Engineer: The target is a RinA family phage transcriptional regulator from Leuconostoc fallax: MADKIDAVLRDYFTGALDLKIIQRKRELDSVGSTDENVGGGRAQNKHTRPLDDMLIRYESDYELQALFRQRRIMKEWLSSGVCDKETNEILKLHYGKKYTWDKISNELFIGRNTAIRKRNWFKRVLAVQM

The starting binder is a nanobody, numbered sequentially along its chain: QVQLQESGGGLVQAGGSLRLSCAASGGTISSRAMGWFRQAPGKEREFVAASFRSGGFTYYADSVRGRFTISRDNAKNTVYLEMNSLKPEDTAVYYCAASRPDNQGLGDPRDVGFWGQGTQVTVSS

Folding the sequences together gives this model.
């Protein structure tokens, strides 16, 4: 759906994507909490370190891995030179600051149809990567 | 001002393969998005494939994805389009395109900075 890419772009440029990652990690940290006080009666000879357990929980969680993939793709395509400076500013203003196309046109001194075409091109490119 | 020269077009039977080349002069391709467009008789020029200036970043029109491969050789200042499993619908003049450095968009012909002269590809049924 077209809204799926718009949602990821909005999450990225508003900072919501990082917050979703933080929140999911916190949820997984809660699930990983075991009742350490009752473990003495169970035959647990497996050496488990808190960091290793945390990484295993994160690596096995589909939702967290999907969020990581989204962030990685956004960073790669935005820092790779594929997204030229003007297009990057269009995306920041449109998704991050929710400017109208008229305001973006005035702010960046470009035609509004040109700004829309550059945003739409980048959306099509990103959709294939996700 | 970069100048682009295509080569490698020709007549091929359906199911066959061709490799197009686009040699650039007067400027390097390493800092540009490079791409291919095509124009069939009576139709508008349409996007085919793009290679962005950073390695590994490519994009294809739906009609050619999986059959065509764009690549570049920055040392030879040349872009390639490998076309496999060709169909009669692929018959067109193929144009090499280069972006301006300030615009990496190649999705619309109006955003292309520089064009080659074109090479004919004809796929017989």
């Amino acid at each position: 759906m077209a809204d799926k890419i718009d949602a990821v772009l909005r999450d990225y440029f508003t900072g919501a994507l990082d917050l979703k990652i933080i929140q999911r990690k916190r949820e997984l940290d809660s699930v990983g909490s075991t009742d350490e006080n009752v473990g003495g009666g169970r035959a647990q000879n497996k050496h488990t370190r808190p960091l290793d357990d945390m990484l295993i929980r994160y690596e096995s969680d589909y939702e967290l891995q999907a969020l990581f993939r989204q962030r990685r793709i956004m960073k790669e395509w935005l820092s790779s030179g594929v997204c030229d400076k003007e297009t990057n500013e269009i995306l920041k203003l449109h998704y991050g600051k929710k400017y109208t196309w008229d305001k973006i046109s005035n702010e960046l001194f470009i035609g509004r149809n040109t700004a829309i075409r550059k945003r739409n091109w980048f959306k099509r490119v990103l959709a294939v990567q996700m | 001002q970069v100048q682009l020269q295509e080569s490698g077009g020709g007549l091929v039977q359906a199911g066959g393969s061709l490799r197009l080349s686009c040699a650039a002069s007067g400027g390097t391709i390493s800092s540009r998005a490079m791409g291919w467009f095509r124009q069939a008789p009576g139709k508008e020029r349409e996007f085919v494939a793009a290679s962005f200036r950073s390695g590994g970043f490519t994009y294809y029109a739906d009609s050619v994805r999986g059959r065509f491969t764009i690549s570049r050789d920055n040392a030879k200042n040349t872009v390639y389009l490998e076309m496999n499993s060709l169909k009669p619908e692929d018959t067109a003049v193929y144009y090499c395109a280069a972006s301006r450095p300030d615009n990496q968009g190649l999705g619309d012909p109006r955003d292309v900075g520089f064009w080659g002269q074109g090479t004919q590809v004809t796929v017989s049924s």

Where do they meet?

Analyst: Every structure and binding outcome here is a computed prediction, not a measurement. The target presents helical residues, including Trp77, Arg117, Trp121 and Val125, beside a loop carrying Gly81, Val82 and Asp84. The binder's CDR2 covers the hydrophobic part with Phe52, Phe57 and Tyr59, while framework Phe47 rests on target Trp121. CDR3 reaches target Asp84 and Arg117.

Engineer: What happens to predicted affinity in the first trial, with Asp102→Gly in the binder?

Analyst: It falls sharply. Asp102, in CDR3, only grazes target Asp84, yet the variant has no reliable docked position. So faint a contact doesn't explain the loss, and the starting binder remains the best design so far.

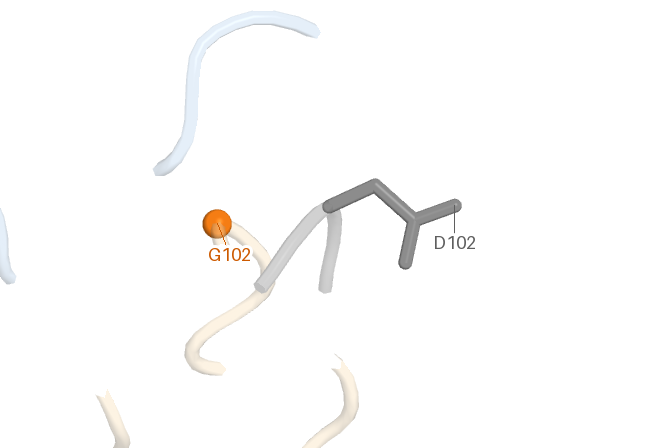
Asp102→Gly overlaid on the earlier pose, with the old side chain gray and the new orange; target residues, blue in these close-ups, are too distant to appear. Here and below, any dashes link polar atoms that lie close in one sampled model; the discussion ignores those that don't recur across predictions.

Engineer: How would you characterise the effect of Phe52→Met?

Analyst: Very unfavourable: predicted binding suffers badly. Phe52 in CDR2 nestles among target Trp77, Val82, Trp121 and Val125, and with methionine the complex becomes uncertain. Methionine is hydrophobic too, but a flexible chain probably cannot match a flat ring's fit beside tryptophans.

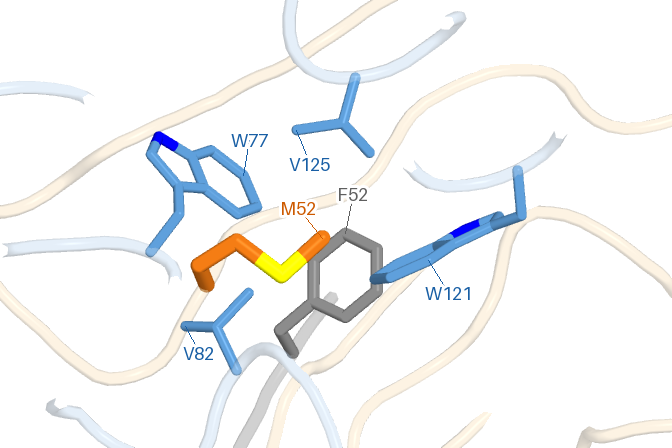
Phe52→Met with target Trp77, Val82, Trp121 and Val125.

Engineer: Does Phe52→Val/Asp111→Ser reduce the modelled affinity?

Analyst: Yes, greatly, and no dependable pose emerges. Valine has less reach into the hydrophobic patch that Phe52 fills, and serine lacks the charge for the salt bridge between CDR3's Asp111 and target Arg117. Either loss could be responsible.

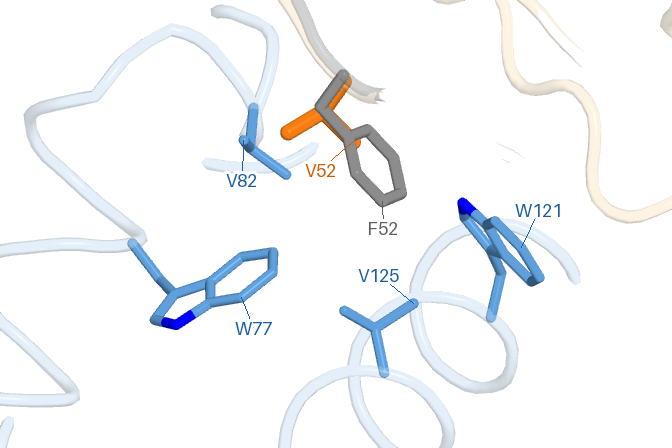
Phe52→Val overlaid on the earlier pose, with target Trp77, Val82, Trp121 and Val125.

Engineer: Does the Phe57→Trp variant still hold onto the target as well?

Analyst: No, it is predicted to hold on far less well. Phe57 in CDR2 lies against target Glu76, Trp77 and Val82, whereas the tryptophan variant cannot be placed with confidence. The larger ring may not fit, which suggests that aromatic character alone is insufficient.

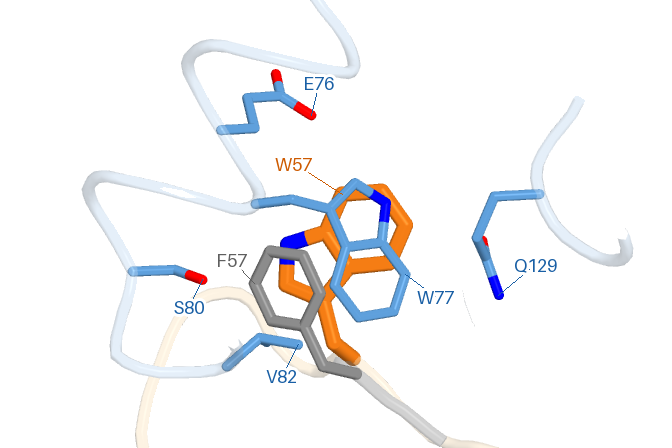
Phe57→Trp with target Glu76, Trp77, Ser80, Val82 and Gln129.

Engineer: What does Phe57→Glu do to binding?

Analyst: It weakens predicted binding severely, leaving the docking unresolved. Glutamate gives up the ring that covers target Trp77 and Val82, and would bring a negative charge near target Glu76. Both plausibly count against it.

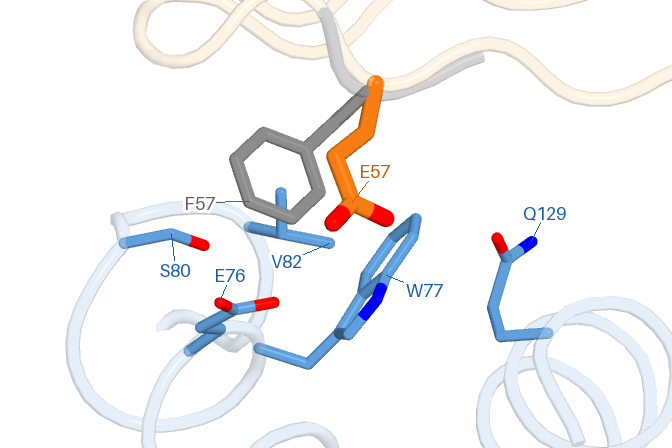
Phe57→Glu overlaid on the earlier pose, with target Glu76, Trp77, Ser80, Val82 and Gln129.

Engineer: For Arg110→Tyr, which way does binding move?

Analyst: Steeply downward in the prediction, with no trustworthy pose. Arg110 in CDR3 leans on target Arg117, so tyrosine might seem to relieve a repulsion between like charges. Arginines can stack, however, and Arg110 may also help organise its acidic neighbours in the binder, Asp108 and Asp111.

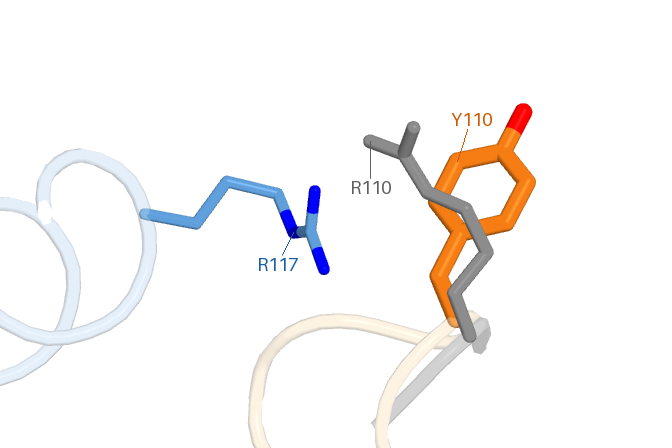
Arg110→Tyr overlaid on the earlier pose, with target Arg117.

Engineer: What happens to affinity with Phe57→Arg/Tyr59→Asn?

Analyst: Predicted affinity drops heavily, and the binder finds no settled position. Besides losing Phe57, CDR2 loses Tyr59, which stretches along target Trp121, Arg124, Val125 and Val128. Polar replacements probably cover these surfaces poorly, though the trial cannot apportion the blame.

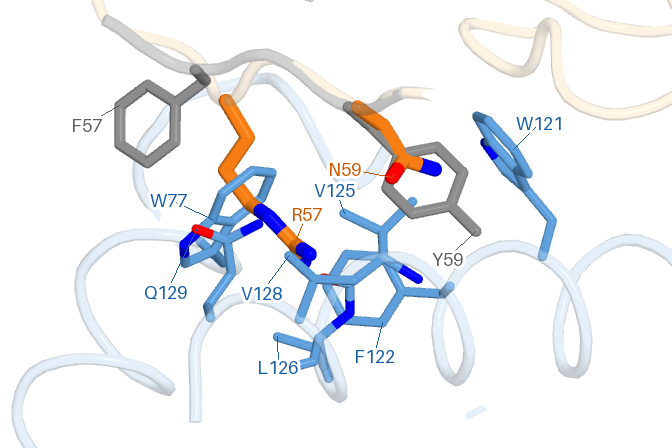
Phe57→Arg/Tyr59→Asn overlaid on the earlier pose, with target residues including Trp77, Trp121, Val125 and Val128.

Engineer: How would you describe the effect of Asn103→Ile?

Analyst: Strongly unfavourable for computed binding. Asn103 in CDR3 just brushes target Asp84 and Lys118, and the isoleucine variant has no convincing pose. A branched hydrophobic group may suit those charged neighbours poorly, but such light contacts leave the size of the loss unexplained.

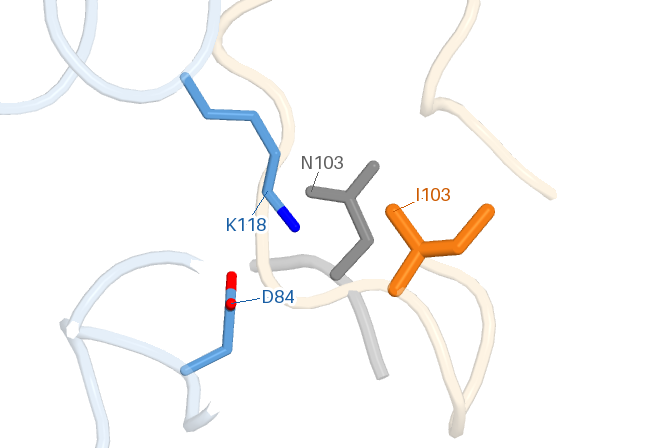
Asn103→Ile overlaid on the earlier pose, with target Asp84 and Lys118.

Engineer: Does Gly105→Leu/Gly107→Trp lower the predicted affinity?

Analyst: Yes, by a wide margin. Both CDR3 glycines skim target Trp121, and Gly105 also comes near Asp84. With the replacements, the arrangement of the complex is doubtful. Adding this much hydrophobic bulk could crowd the interface or distort the loop, but neither position is tested separately here.

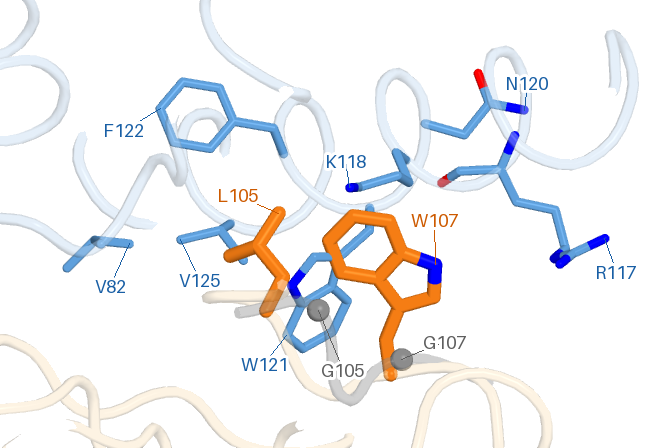
Gly105→Leu/Gly107→Trp overlaid on the earlier pose, with target residues including Val82, Arg117, Lys118 and Trp121.

Engineer: Does the Phe57→Asn/Asp108→Glu variant keep its hold?

Analyst: No, its predicted hold is much weaker, and its placement unreliable. Asparagine removes the ring beside target Trp77, while glutamate lengthens a CDR3 side chain that already rests on target Arg117. The result fits the other losses at position 57, but the glutamate may contribute too.

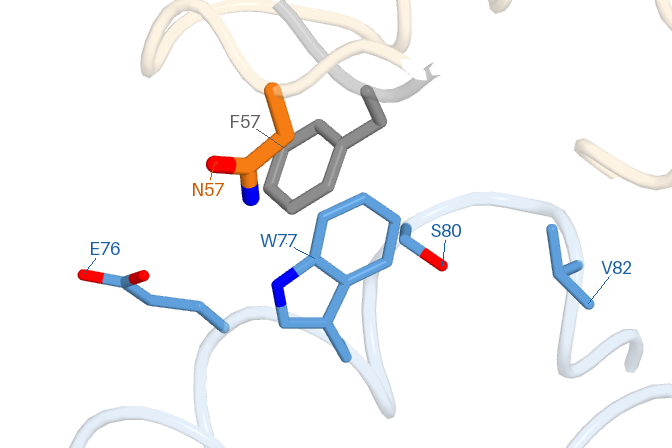
Phe57→Asn with target Glu76, Trp77, Ser80 and Val82.

Engineer: What does Tyr59→Asp do?

Analyst: It greatly weakens modelled binding, and no clear docking results. Aspartate could in principle pair with target Arg124, but it is too short and polar to replace tyrosine's coverage of Trp121, Val125 and Val128. That coverage seems to matter more than complementary charge.

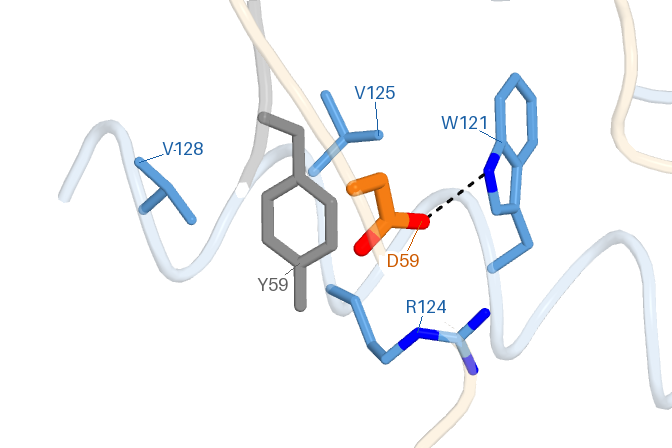
Tyr59→Asp with target Trp121, Arg124, Val125 and Val128.

Engineer: In which direction does Leu106→Arg shift binding?

Analyst: Far downward, according to the prediction. Leu106 in CDR3 has only a glancing contact with target Trp121, yet arginine leaves the pose undetermined. The contacts don't account for this; perhaps leucine supports the loop's own shape.

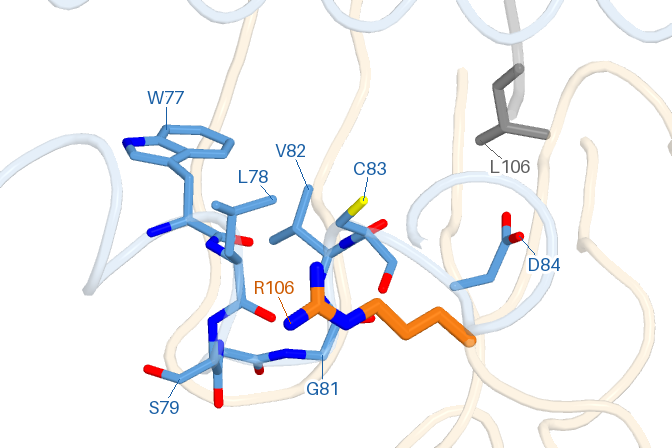
Leu106→Arg overlaid on the earlier pose, with the target stretch from Trp77 to Asp84.

Engineer: What happens to affinity when Gly105→Gln is introduced?

Analyst: Predicted affinity rises. Where glycine only skims target Asp84 and Trp121, glutamine lies against Lys118 and Trp121 and hydrogen-bonds to Thr87. Its carbon stem and polar tip appear to suit this mixed surface, so the position has room for a side chain after all. This becomes the best design so far, and the next trial builds on it.

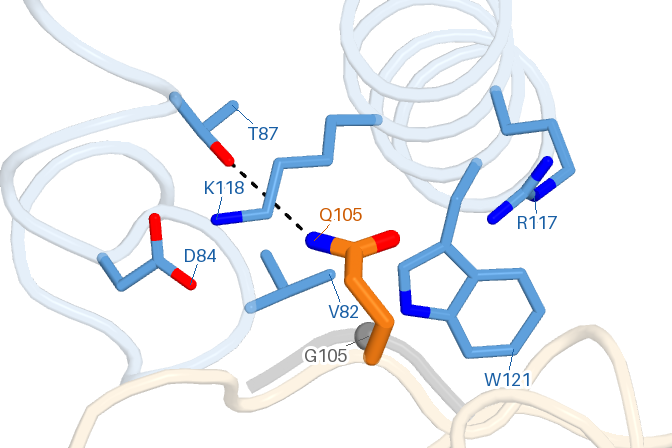
Gly105→Gln with target Val82, Asp84, Thr87, Arg117, Lys118 and Trp121.

Engineer: How would you characterise Phe52→Tyr/Gln104→Leu?

Analyst: Very unfavourable: predicted binding falls well below the best design so far, with no secure pose. Tyrosine adds a hydroxyl where Phe52 fits among target Trp77, Gly81, Val82, Trp121 and Val125. Gln104 in CDR3 hydrogen-bonds to target Asp84 through its backbone, which leucine could also do unless the loop shifts. The two effects cannot be separated.

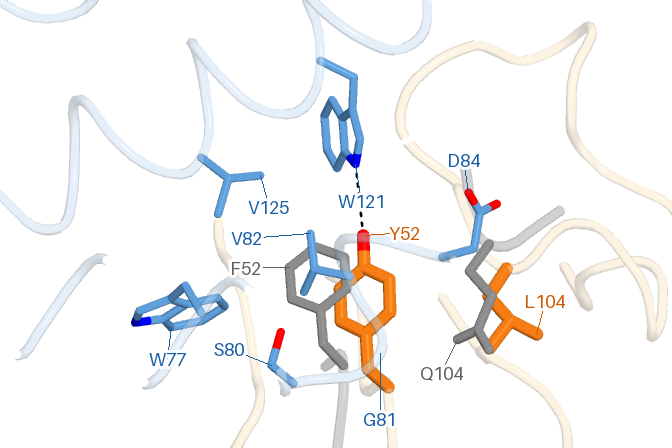
Phe52→Tyr/Gln104→Leu with target residues including Trp77, Val82, Asp84, Trp121 and Val125.

Engineer: Does Tyr59→Met reduce affinity?

Analyst: Yes, the predicted reduction is large, and the docking becomes uncertain. Methionine is hydrophobic but lacks the broad ring that spans target Trp121, Arg124, Val125 and Val128. Together with the aspartate result, this suggests that tyrosine's shape matters.

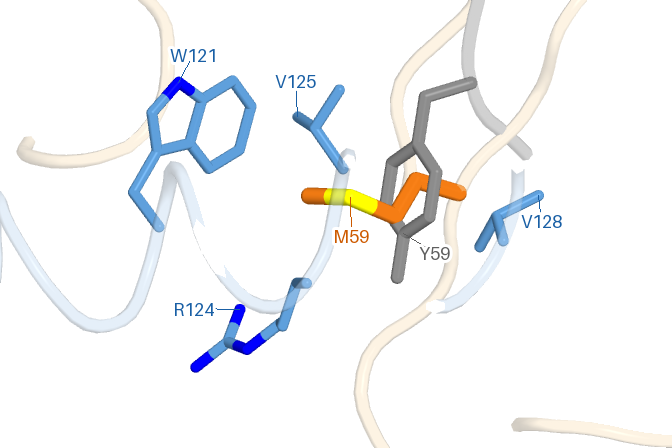
Tyr59→Met with target Trp121, Arg124, Val125 and Val128.

Engineer: Does the Asp102→Gly/Gln104→Gly variant hold on as well as the best design so far?

Analyst: Yes, and it is predicted to hold on better. Position 102 loses a faint contact with target Lys118 and still grazes Asp84. The backbone hydrogen bond at 104 switches from target Asp84 to Trp121, and binder Asp108 regains contact with target Arg117. The glycines may let CDR3 settle differently.

Asp102→Gly alone does badly in the starting binder, so its effect seems to depend on Gly104, Gln105 or both. The pair is carried forward with Gln105.

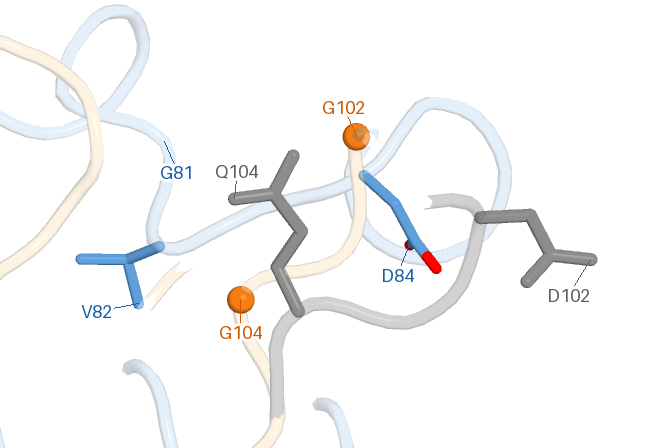
Asp102→Gly/Gln104→Gly with target Gly81, Val82 and Asp84.

Engineer: What does Ser31→Asp/Gly55→Pro do to binding?

Analyst: It strengthens predicted binding, and both replacements are kept. Neither position 31 in CDR1 nor 55 in CDR2 has a lasting target contact before or after, but binder Tyr59 gains a hydrogen bond to target Arg124. The benefit is presumably indirect. Proline might stiffen CDR2, though the trial isolates neither replacement.

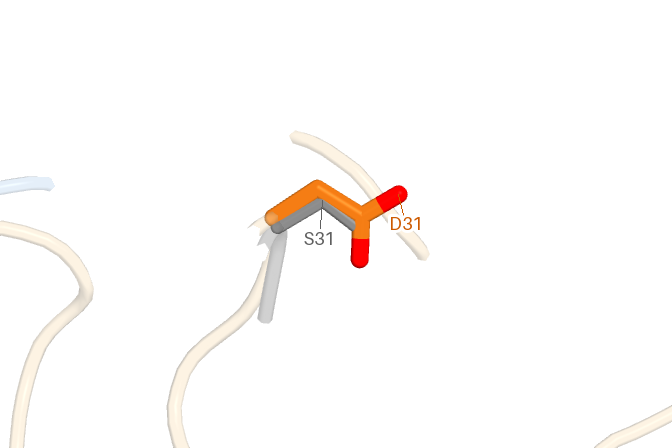
Ser31→Asp, with no target residue near enough to be drawn.

Engineer: Which design comes out best overall?

Analyst: The one carrying Ser31→Asp/Gly55→Pro/Asp102→Gly/Gln104→Gly/Gly105→Gln. Its predicted binding is far better than the starting binder's, and its interface is modelled with confidence.

Its sequence is: QVQLQESGGGLVQAGGSLRLSCAASGGTISDRAMGWFRQAPGKEREFVAASFRSPGFTYYADSVRGRFTISRDNAKNTVYLEMNSLKPEDTAVYYCAASRPGNGQLGDPRDVGFWGQGTQVTVSS

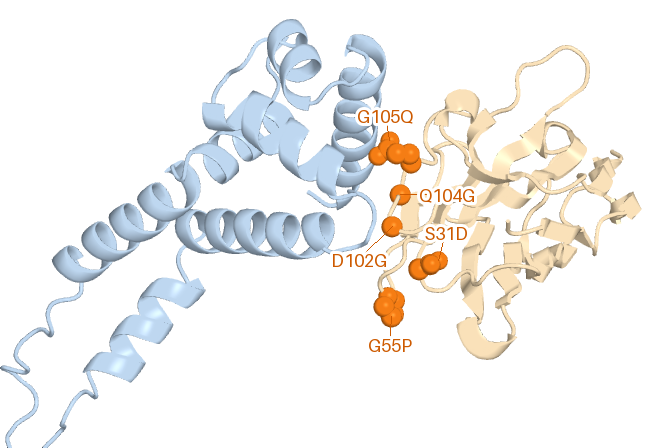
The whole final complex, with the target pale blue, the binder pale orange and the side chains that differ from the start as orange spheres.

Engineer: So what does this target want from a binder?

Analyst: The predictions favor aromatic cover for its hydrophobic patch. Binder Phe52 sits among target Trp77, Val82, Trp121 and Val125, Phe57 lies against Trp77, Tyr59 runs from Trp121 to Val128, and Phe47 also rests on Trp121. Every variant that replaces Phe52, Phe57 or Tyr59 does much worse, even with another ring.

Around that patch, they favor polar partners. In the final model, binder Arg53 and Ser54 hydrogen-bond to the target backbone around Ser80, and Asn103 to target Asp84. Binder Asp111 forms a salt bridge with target Arg117, flanked by Asp108 and Arg110. Glutamine suits position 105, where it stays against target Lys118 and Trp121, although its bond to Thr87 does not persist. Alongside it, the predictions favor glycines at 102 and 104 as a pair, and likewise Asp31 with Pro55.

They argue against trading the CDR2 rings for charged or flexible side chains, and against removing Arg110 just because it faces a like charge. They also caution against treating lightly contacting CDR3 residues, such as Asn103 and Leu106, as free to change.